User: A lysine at the end of a target helix, ringed by three antibody glutamates, stands out at this site. The target is a YolD-like protein from Staphylococcus, possibly just one domain, and the binder is an antibody Fv, numbered sequentially along each chain.

Target: MKVINPDMPVFSEDQLSILNDKITYIMHKNIFCILSYWHNGYIQNIEGLIDRINTLENYIAITKGHDNNEIKIPLNHIVNIDF

Starting design: VH: EVKLHQSGAELVNPGASVKISCKAPGYSFRSSAMEWVKQRPGHGLEWIGEINLKKLTTNYNEKFKDKATFTADTSSNTAYMQLSSLTSDDSAVYYCAKAPEFYWGQGTTVTVSS VL: DIELTQSPSSMYASLGERVTITCKASQDISGMLNWFQQKPGKSPKTLIYHADKLADGVPSRFSGSGSGQDYSLIISSLEFEDMGIYYCLQYKDIPETFGGGTKLELK

In silico complex, binder last:
Amino acid sequence: MKVINPDMPVFSEDQLSILNDKITYIMHKNIFCILSYWHNGYIQNIEGLIDRINTLENYIAITKGHDNNEIKIPLNHIVNIDF
Amino acid sequence: EVKLHQSGAELVNPGASVKISCKAPGYSFRSSAMEWVKQRPGHGLEWIGEINLKKLTTNYNEKFKDKATFTADTSSNTAYMQLSSLTSDDSAVYYCAKAPEFYWGQGTTVTVSS
Amino acid sequence: DIELTQSPSSMYASLGERVTITCKASQDISGMLNWFQQKPGKSPKTLIYHADKLADGVPSRFSGSGSGQDYSLIISSLEFEDMGIYYCLQYKDIPETFGGGTKLELK
């Protein structure tokens, strides 16, 4: 169920470019997505809609559709995004 | 498993306009955009543009910016594309499709008489 | 605009044969590519989305691969119902663009 990963993810520039392209598309089309992120040694998943990216405070805000709970995830904790 | 239903075939005079509808059934919380595509023999498939079904914002392929206009009625889950100032080059099959998987409508044939 | 070049434009293949169709983008599209099948008189049907994800209800003999600019659709063992025209679509940049198609016919 939980994936144990004691180290934060490290992306190459190419991997970051691919991730940015996906996020841009998902936000542009308002597509329901699955965001995987590192949290205290574990990889966790959240399903929802991306509300915004804040580059000054370095986070992505995602809201679960049915809960209306906004969760802010540090950009450097993002592992993957799927749709 | 989204089934899109488009309005029926149109036979129209040059210079006229047509409005094609594309109805999605009631769908889950998950939002997306409606895509519009043109298909003519010898010209393949062409992306006309899209409408975000939540925000109602639009993006058009520059080739179709003065030809197509997208609207939607969110209460009926129906998207519309109006084609204006029709010429023989507009004779084609027009599809709606729902991003990101591209669930396709059945197509609407528009024939512009010469 | 991102140009997609499909190869071959048409081909003949025998039942049971492994078939590979390619789609080359004019620039990196980050795996943002779909594959469609279209049979005469029918609307397109999605086979593969996001380069390598099999769409629901599509037989497992279909697969997709690729990254960057180079993508492939593979049919591991051709069946009679696989005849038709295959298209790729990139959705990384606006305008979204389609490849020119590959017509697949039985030998």

What surrounds that lysine?

Advisor: All structures and outcomes here are computed, not measured. Target Lys29 forms salt bridges with VH Glu35, VH Glu50 and VL Glu96. VH also meets target His28, Asn30 and Ile31, while VL covers target Asp21, Lys22, Tyr25, Asp82 and the terminal Phe83.

User: VH Pro100, in CDR-H3, rests against target Ile31 and Phe83. What does Pro100→Leu do?

Advisor: The calculation disfavors it, so the starting design remains the baseline. No reliable pose emerges, perhaps because leucine needs more room than this spot offers.

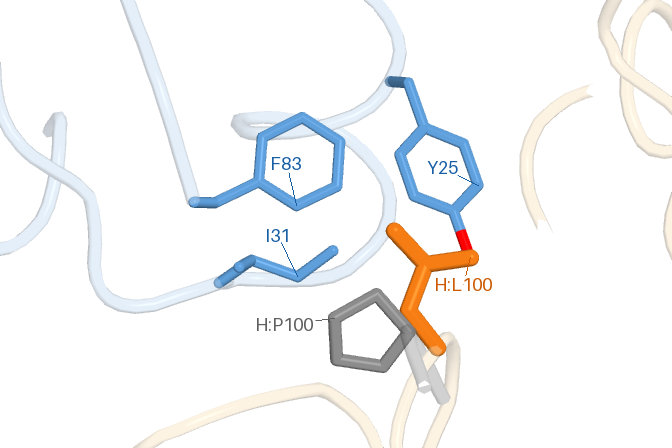
VH Pro100→Leu near target Tyr25, Ile31 and Phe83, with the old side chain gray, the new one orange and target residues blue. Throughout, dashed lines are the polar contacts of just the one model drawn; the text goes by what most predictions agree on, which may be fewer bonds.

User: And VH Glu101→Arg/VL Tyr91→Asp? The glutamate has no stable target contact, while the CDR-L3 tyrosine lies against target Tyr25 and Phe83.

Advisor: This mutant is predicted to bind more tightly and becomes the baseline. Arg101 likewise lacks a steady partner. Asp91 gives up Phe83 but hydrogen-bonds to Tyr25, and VL Lys53 reaches the Phe83 backbone, though some contacts elsewhere disappear. A carboxylate plausibly suits the tyrosine hydroxyl, but neither mutation can be credited alone.

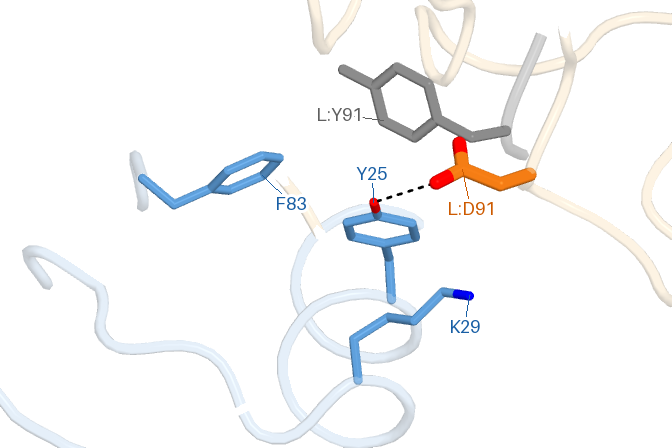
VL Tyr91→Asp with target Tyr25, Lys29 and Phe83.

User: In CDR-H1, VH Ser31 touches target Phe32, and VH Ser32 pairs backbone to backbone with target Lys29 and Asn30. What about Ser31→His/Ser32→Arg?

Advisor: Predicted binding is far weaker, and the pose is uncertain. Larger side chains may disrupt the close backbone approach, though either could be responsible.

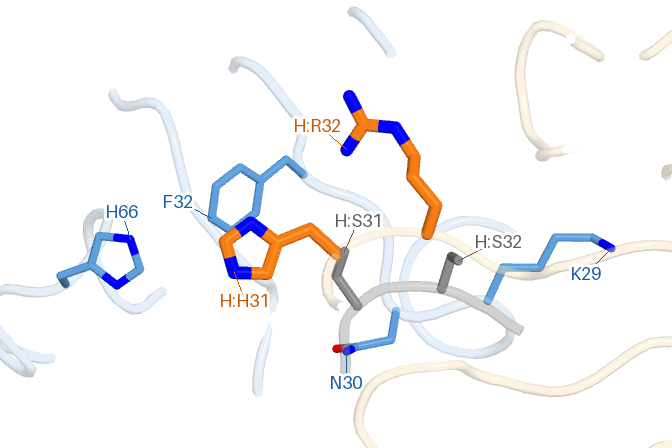
VH Ser31→His/Ser32→Arg with target Lys29, Asn30, Phe32 and His66.

User: How does VH Glu35→Asp/Pro100→Arg fare? Glu35 pairs with target Lys29, and Pro100 now touches target Tyr25, Ile31 and Phe83.

Advisor: It is strongly disfavored by the calculation, with no dependable placement. Aspartate may fall short of the lysine, and arginine may crowd a largely nonpolar patch; their effects cannot be separated.

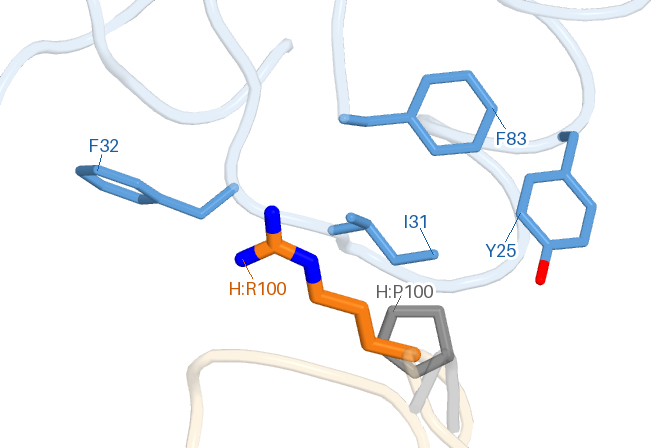
VH Pro100→Arg with target Tyr25, Ile31, Phe32 and Phe83.

User: Take VH Ser32→Arg/VL His50→Arg. The serine makes those backbone bonds, and the CDR-L2 histidine leans on target Phe83.

Advisor: The pair is predicted to bind much more weakly, and its position is unresolved. Both mutations add bulk and positive charge near target lysines, which may be unwelcome.

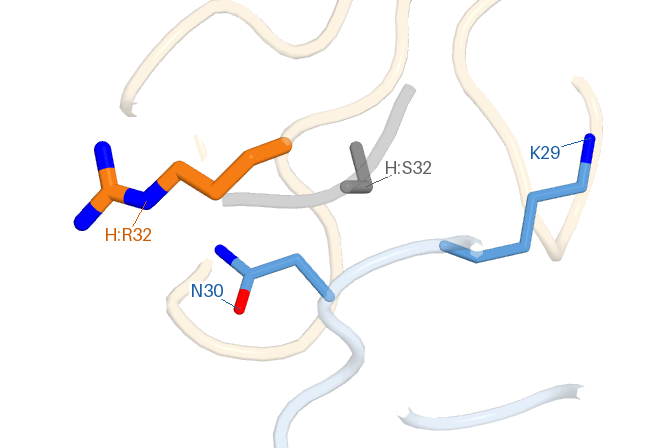
VH Ser32→Arg with target Lys29 and Asn30.

User: What of VL Ser30→His/His50→Leu? Ser30, in CDR-L1, hydrogen-bonds to target Asp21, and His50 contacts target Phe83.

Advisor: Predicted binding is about the same, so the baseline stays. His30 retains the Asp21 bond and reaches target Ser17 and Ile18, while Leu50 still meets Phe83. Each replacement seems able to do its predecessor's job.

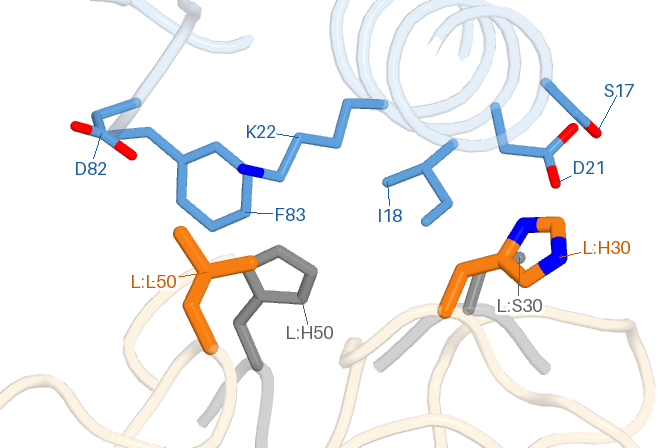
VL Ser30→His/His50→Leu with target Ser17, Ile18, Asp21, Lys22, Asp82 and Phe83.

User: VH Glu50, in CDR-H2, hydrogen-bonds to target His28 and forms a salt bridge with target Lys29. What happens with Glu50→His?

Advisor: The calculation disfavors the swap and leaves the pose in doubt. Losing the negative charge that serves both target residues is the likely cost.

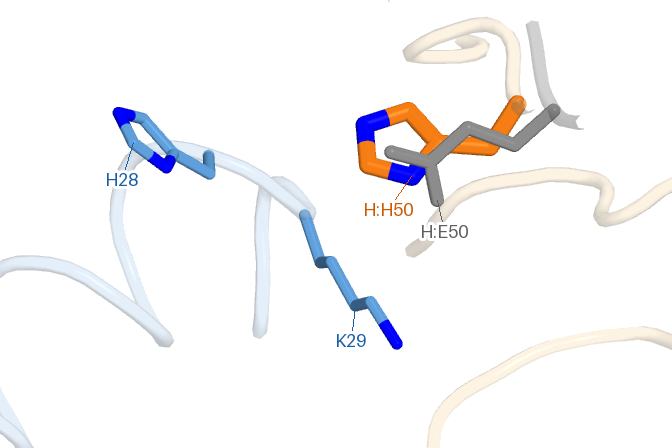
VH Glu50→His with target His28 and Lys29.

User: And VH Pro100→Trp, where proline sits against target Tyr25, Ile31 and Phe83?

Advisor: Weaker binding is predicted, without a convincing complex. An aromatic ring might suit those neighbors chemically, but tryptophan is probably too large.

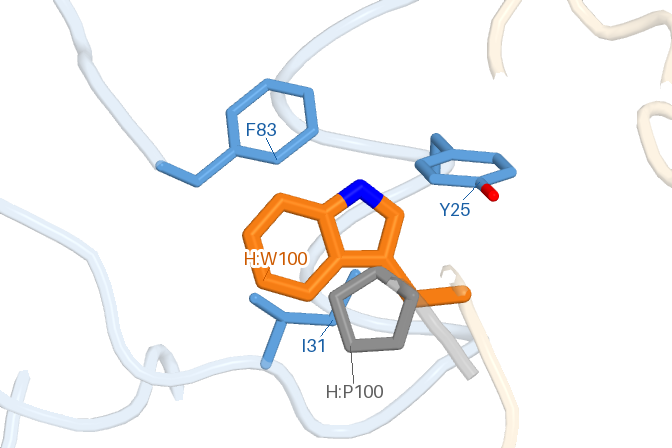
VH Pro100→Trp with target Tyr25, Ile31 and Phe83.

User: What does VL Ser30→Leu do, given the serine's hydrogen bond to target Asp21?

Advisor: It is disfavored by the calculation, and the docking is uncertain. Unlike serine or histidine, leucine has no side-chain donor for the aspartate, which may explain the difference.

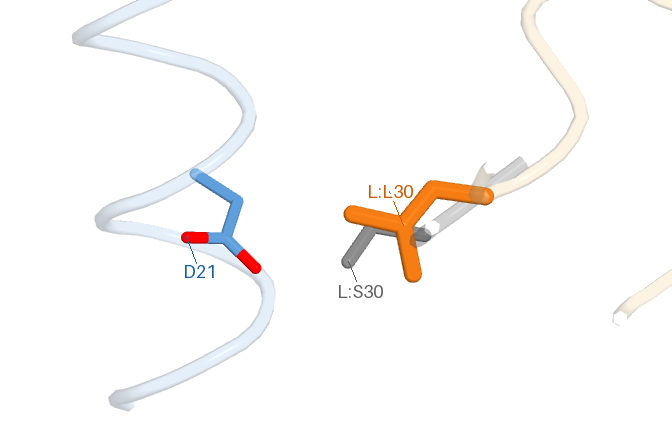
VL Ser30→Leu with target Asp21.

User: How about VH Glu35→His, at another salt bridge to target Lys29?

Advisor: This mutant is predicted to bind more weakly and has no trustworthy pose. A mostly neutral histidine is presumably a poor substitute for a carboxylate that reaches the lysine.

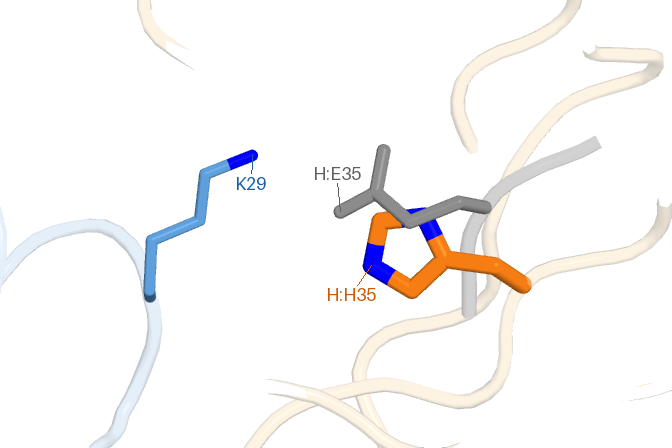
VH Glu35→His with target Lys29.

User: VH Ser31 lies against target Phe32. What comes of Ser31→Val?

Advisor: The prediction is essentially unchanged, and the baseline stands. Valine maintains the Phe32 contact, suggesting that the serine hydroxyl is dispensable.

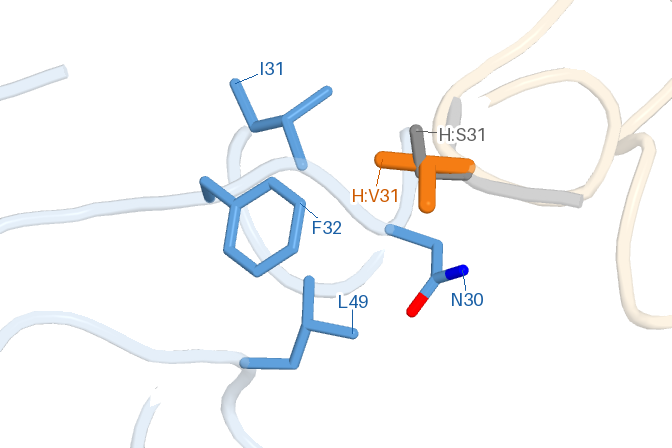
VH Ser31→Val with target Asn30, Ile31, Phe32 and Leu49.

User: What about VH Pro100→Gly, replacing the ring that contacts target Tyr25, Ile31 and Phe83?

Advisor: The calculation strongly favors it, making this the new baseline. Glycine hardly contacts those residues. However, VH Ala33 settles against target Lys29, and framework VL Tyr49 meets Phe83, bonding to its backbone while VL Lys53 lets go of it. Less bulk or a more flexible loop may let the surrounding surfaces fit better, consistent with the leucine and tryptophan results.

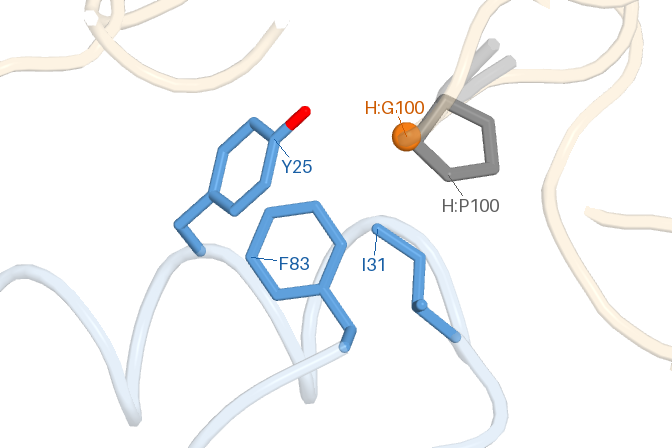
VH Pro100→Gly with target Tyr25, Ile31 and Phe83.

User: VH Ser32 now shares a backbone hydrogen bond with target Asn30. How does Ser32→Thr compare?

Advisor: Binding is predicted to weaken. Threonine touches target Ile31, but the Asn30 bond is gone. Even one added methyl group may disturb the backbone pairing.

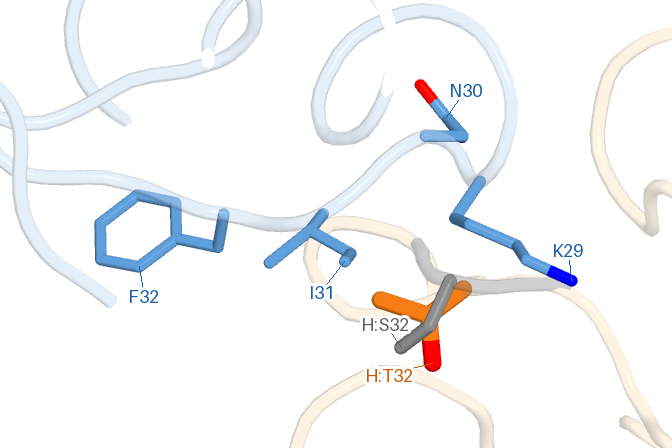
VH Ser32→Thr with target Lys29, Asn30, Ile31 and Phe32.

User: And VL Met32→Phe? This CDR-L1 methionine rests on target Asp21 and Tyr25.

Advisor: Tighter binding is predicted, and the mutation joins the baseline. Phenylalanine keeps both contacts and adds target Lys22. Its broad, rigid ring probably covers this helix face more fully.

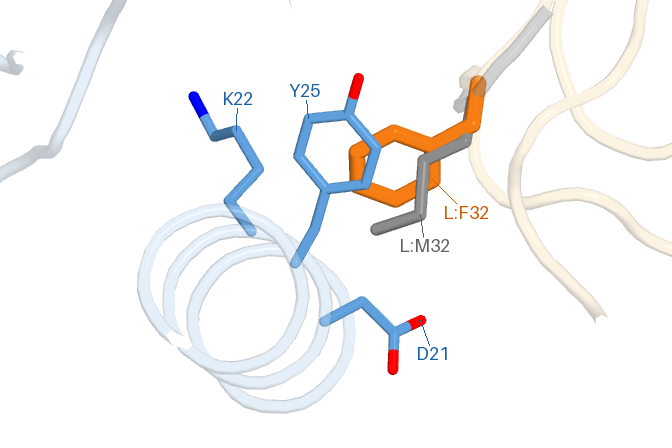
VL Met32→Phe with target Asp21, Lys22 and Tyr25.

User: VL His50 now contacts target Lys22 and Phe83. What does His50→Gln change?

Advisor: The calculation shows no clear preference, so histidine stays. Glutamine holds only Phe83. VH Arg101 gains contact with Phe83, but VL Lys53 comes near the like-charged Lys22, so gains and losses may cancel.

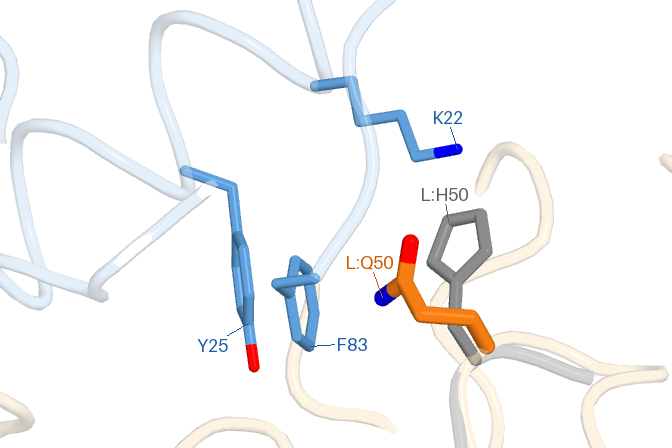
VL His50→Gln with target Lys22, Tyr25 and Phe83.

User: What about VH Lys54→Ser in CDR-H2, where the lysine lies along target Asn30?

Advisor: Predicted binding holds level, and the baseline is retained. Serine hydrogen-bonds to Asn30, while VH Asn52 loses its bond to the target His28 backbone, possibly an even trade.

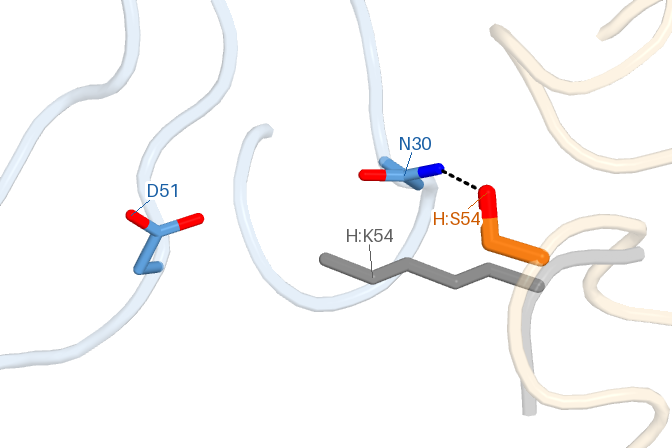
VH Lys54→Ser with target Asn30 and Asp51.

User: Which design comes out best overall?

Advisor: The one carrying VH Pro100→Gly/Glu101→Arg and VL Met32→Phe/Tyr91→Asp. It is predicted to bind much more tightly than the starting design, with a confidently modelled interface.

Final design: VH: EVKLHQSGAELVNPGASVKISCKAPGYSFRSSAMEWVKQRPGHGLEWIGEINLKKLTTNYNEKFKDKATFTADTSSNTAYMQLSSLTSDDSAVYYCAKAGRFYWGQGTTVTVSS VL: DIELTQSPSSMYASLGERVTITCKASQDISGFLNWFQQKPGKSPKTLIYHADKLADGVPSRFSGSGSGQDYSLIISSLEFEDMGIYYCLQDKDIPETFGGGTKLELK

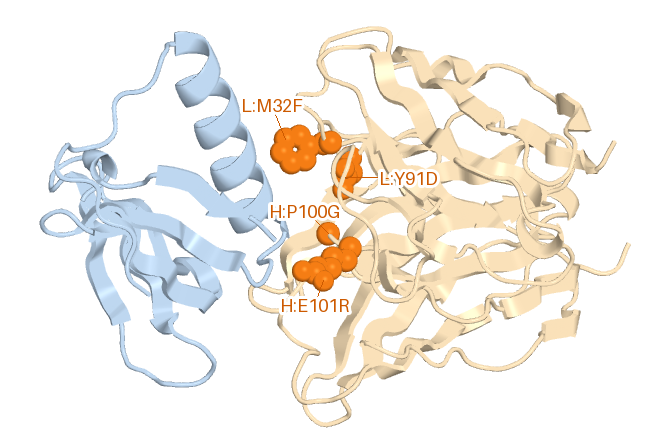
The whole final complex, with the target pale blue, the binder pale orange and side chains that differ from the start as orange spheres.

User: So what does this target want from a binder?

Advisor: The predictions favor keeping glutamates around target Lys29, at VH positions 35 and 50, alongside the untested VL Glu96. They favor room for backbones to approach: serine at VH position 32 beside target Asn30, and glycine at VH position 100, with VL Tyr49 meeting target Phe83.

Along the target helix, they favor phenylalanine at VL position 32 and a hydrogen-bond donor at VL position 30 for target Asp21. VL Asp91 bonds to target Tyr25, though it is favored only as a pair with VH Arg101. VH positions 31 and 54 and VL position 50 tolerate some substitutions.

They disfavor replacing the VH glutamates at Lys29 with histidine, enlarging VH positions 32 or 100, and facing target Asp21 with leucine at VL position 30.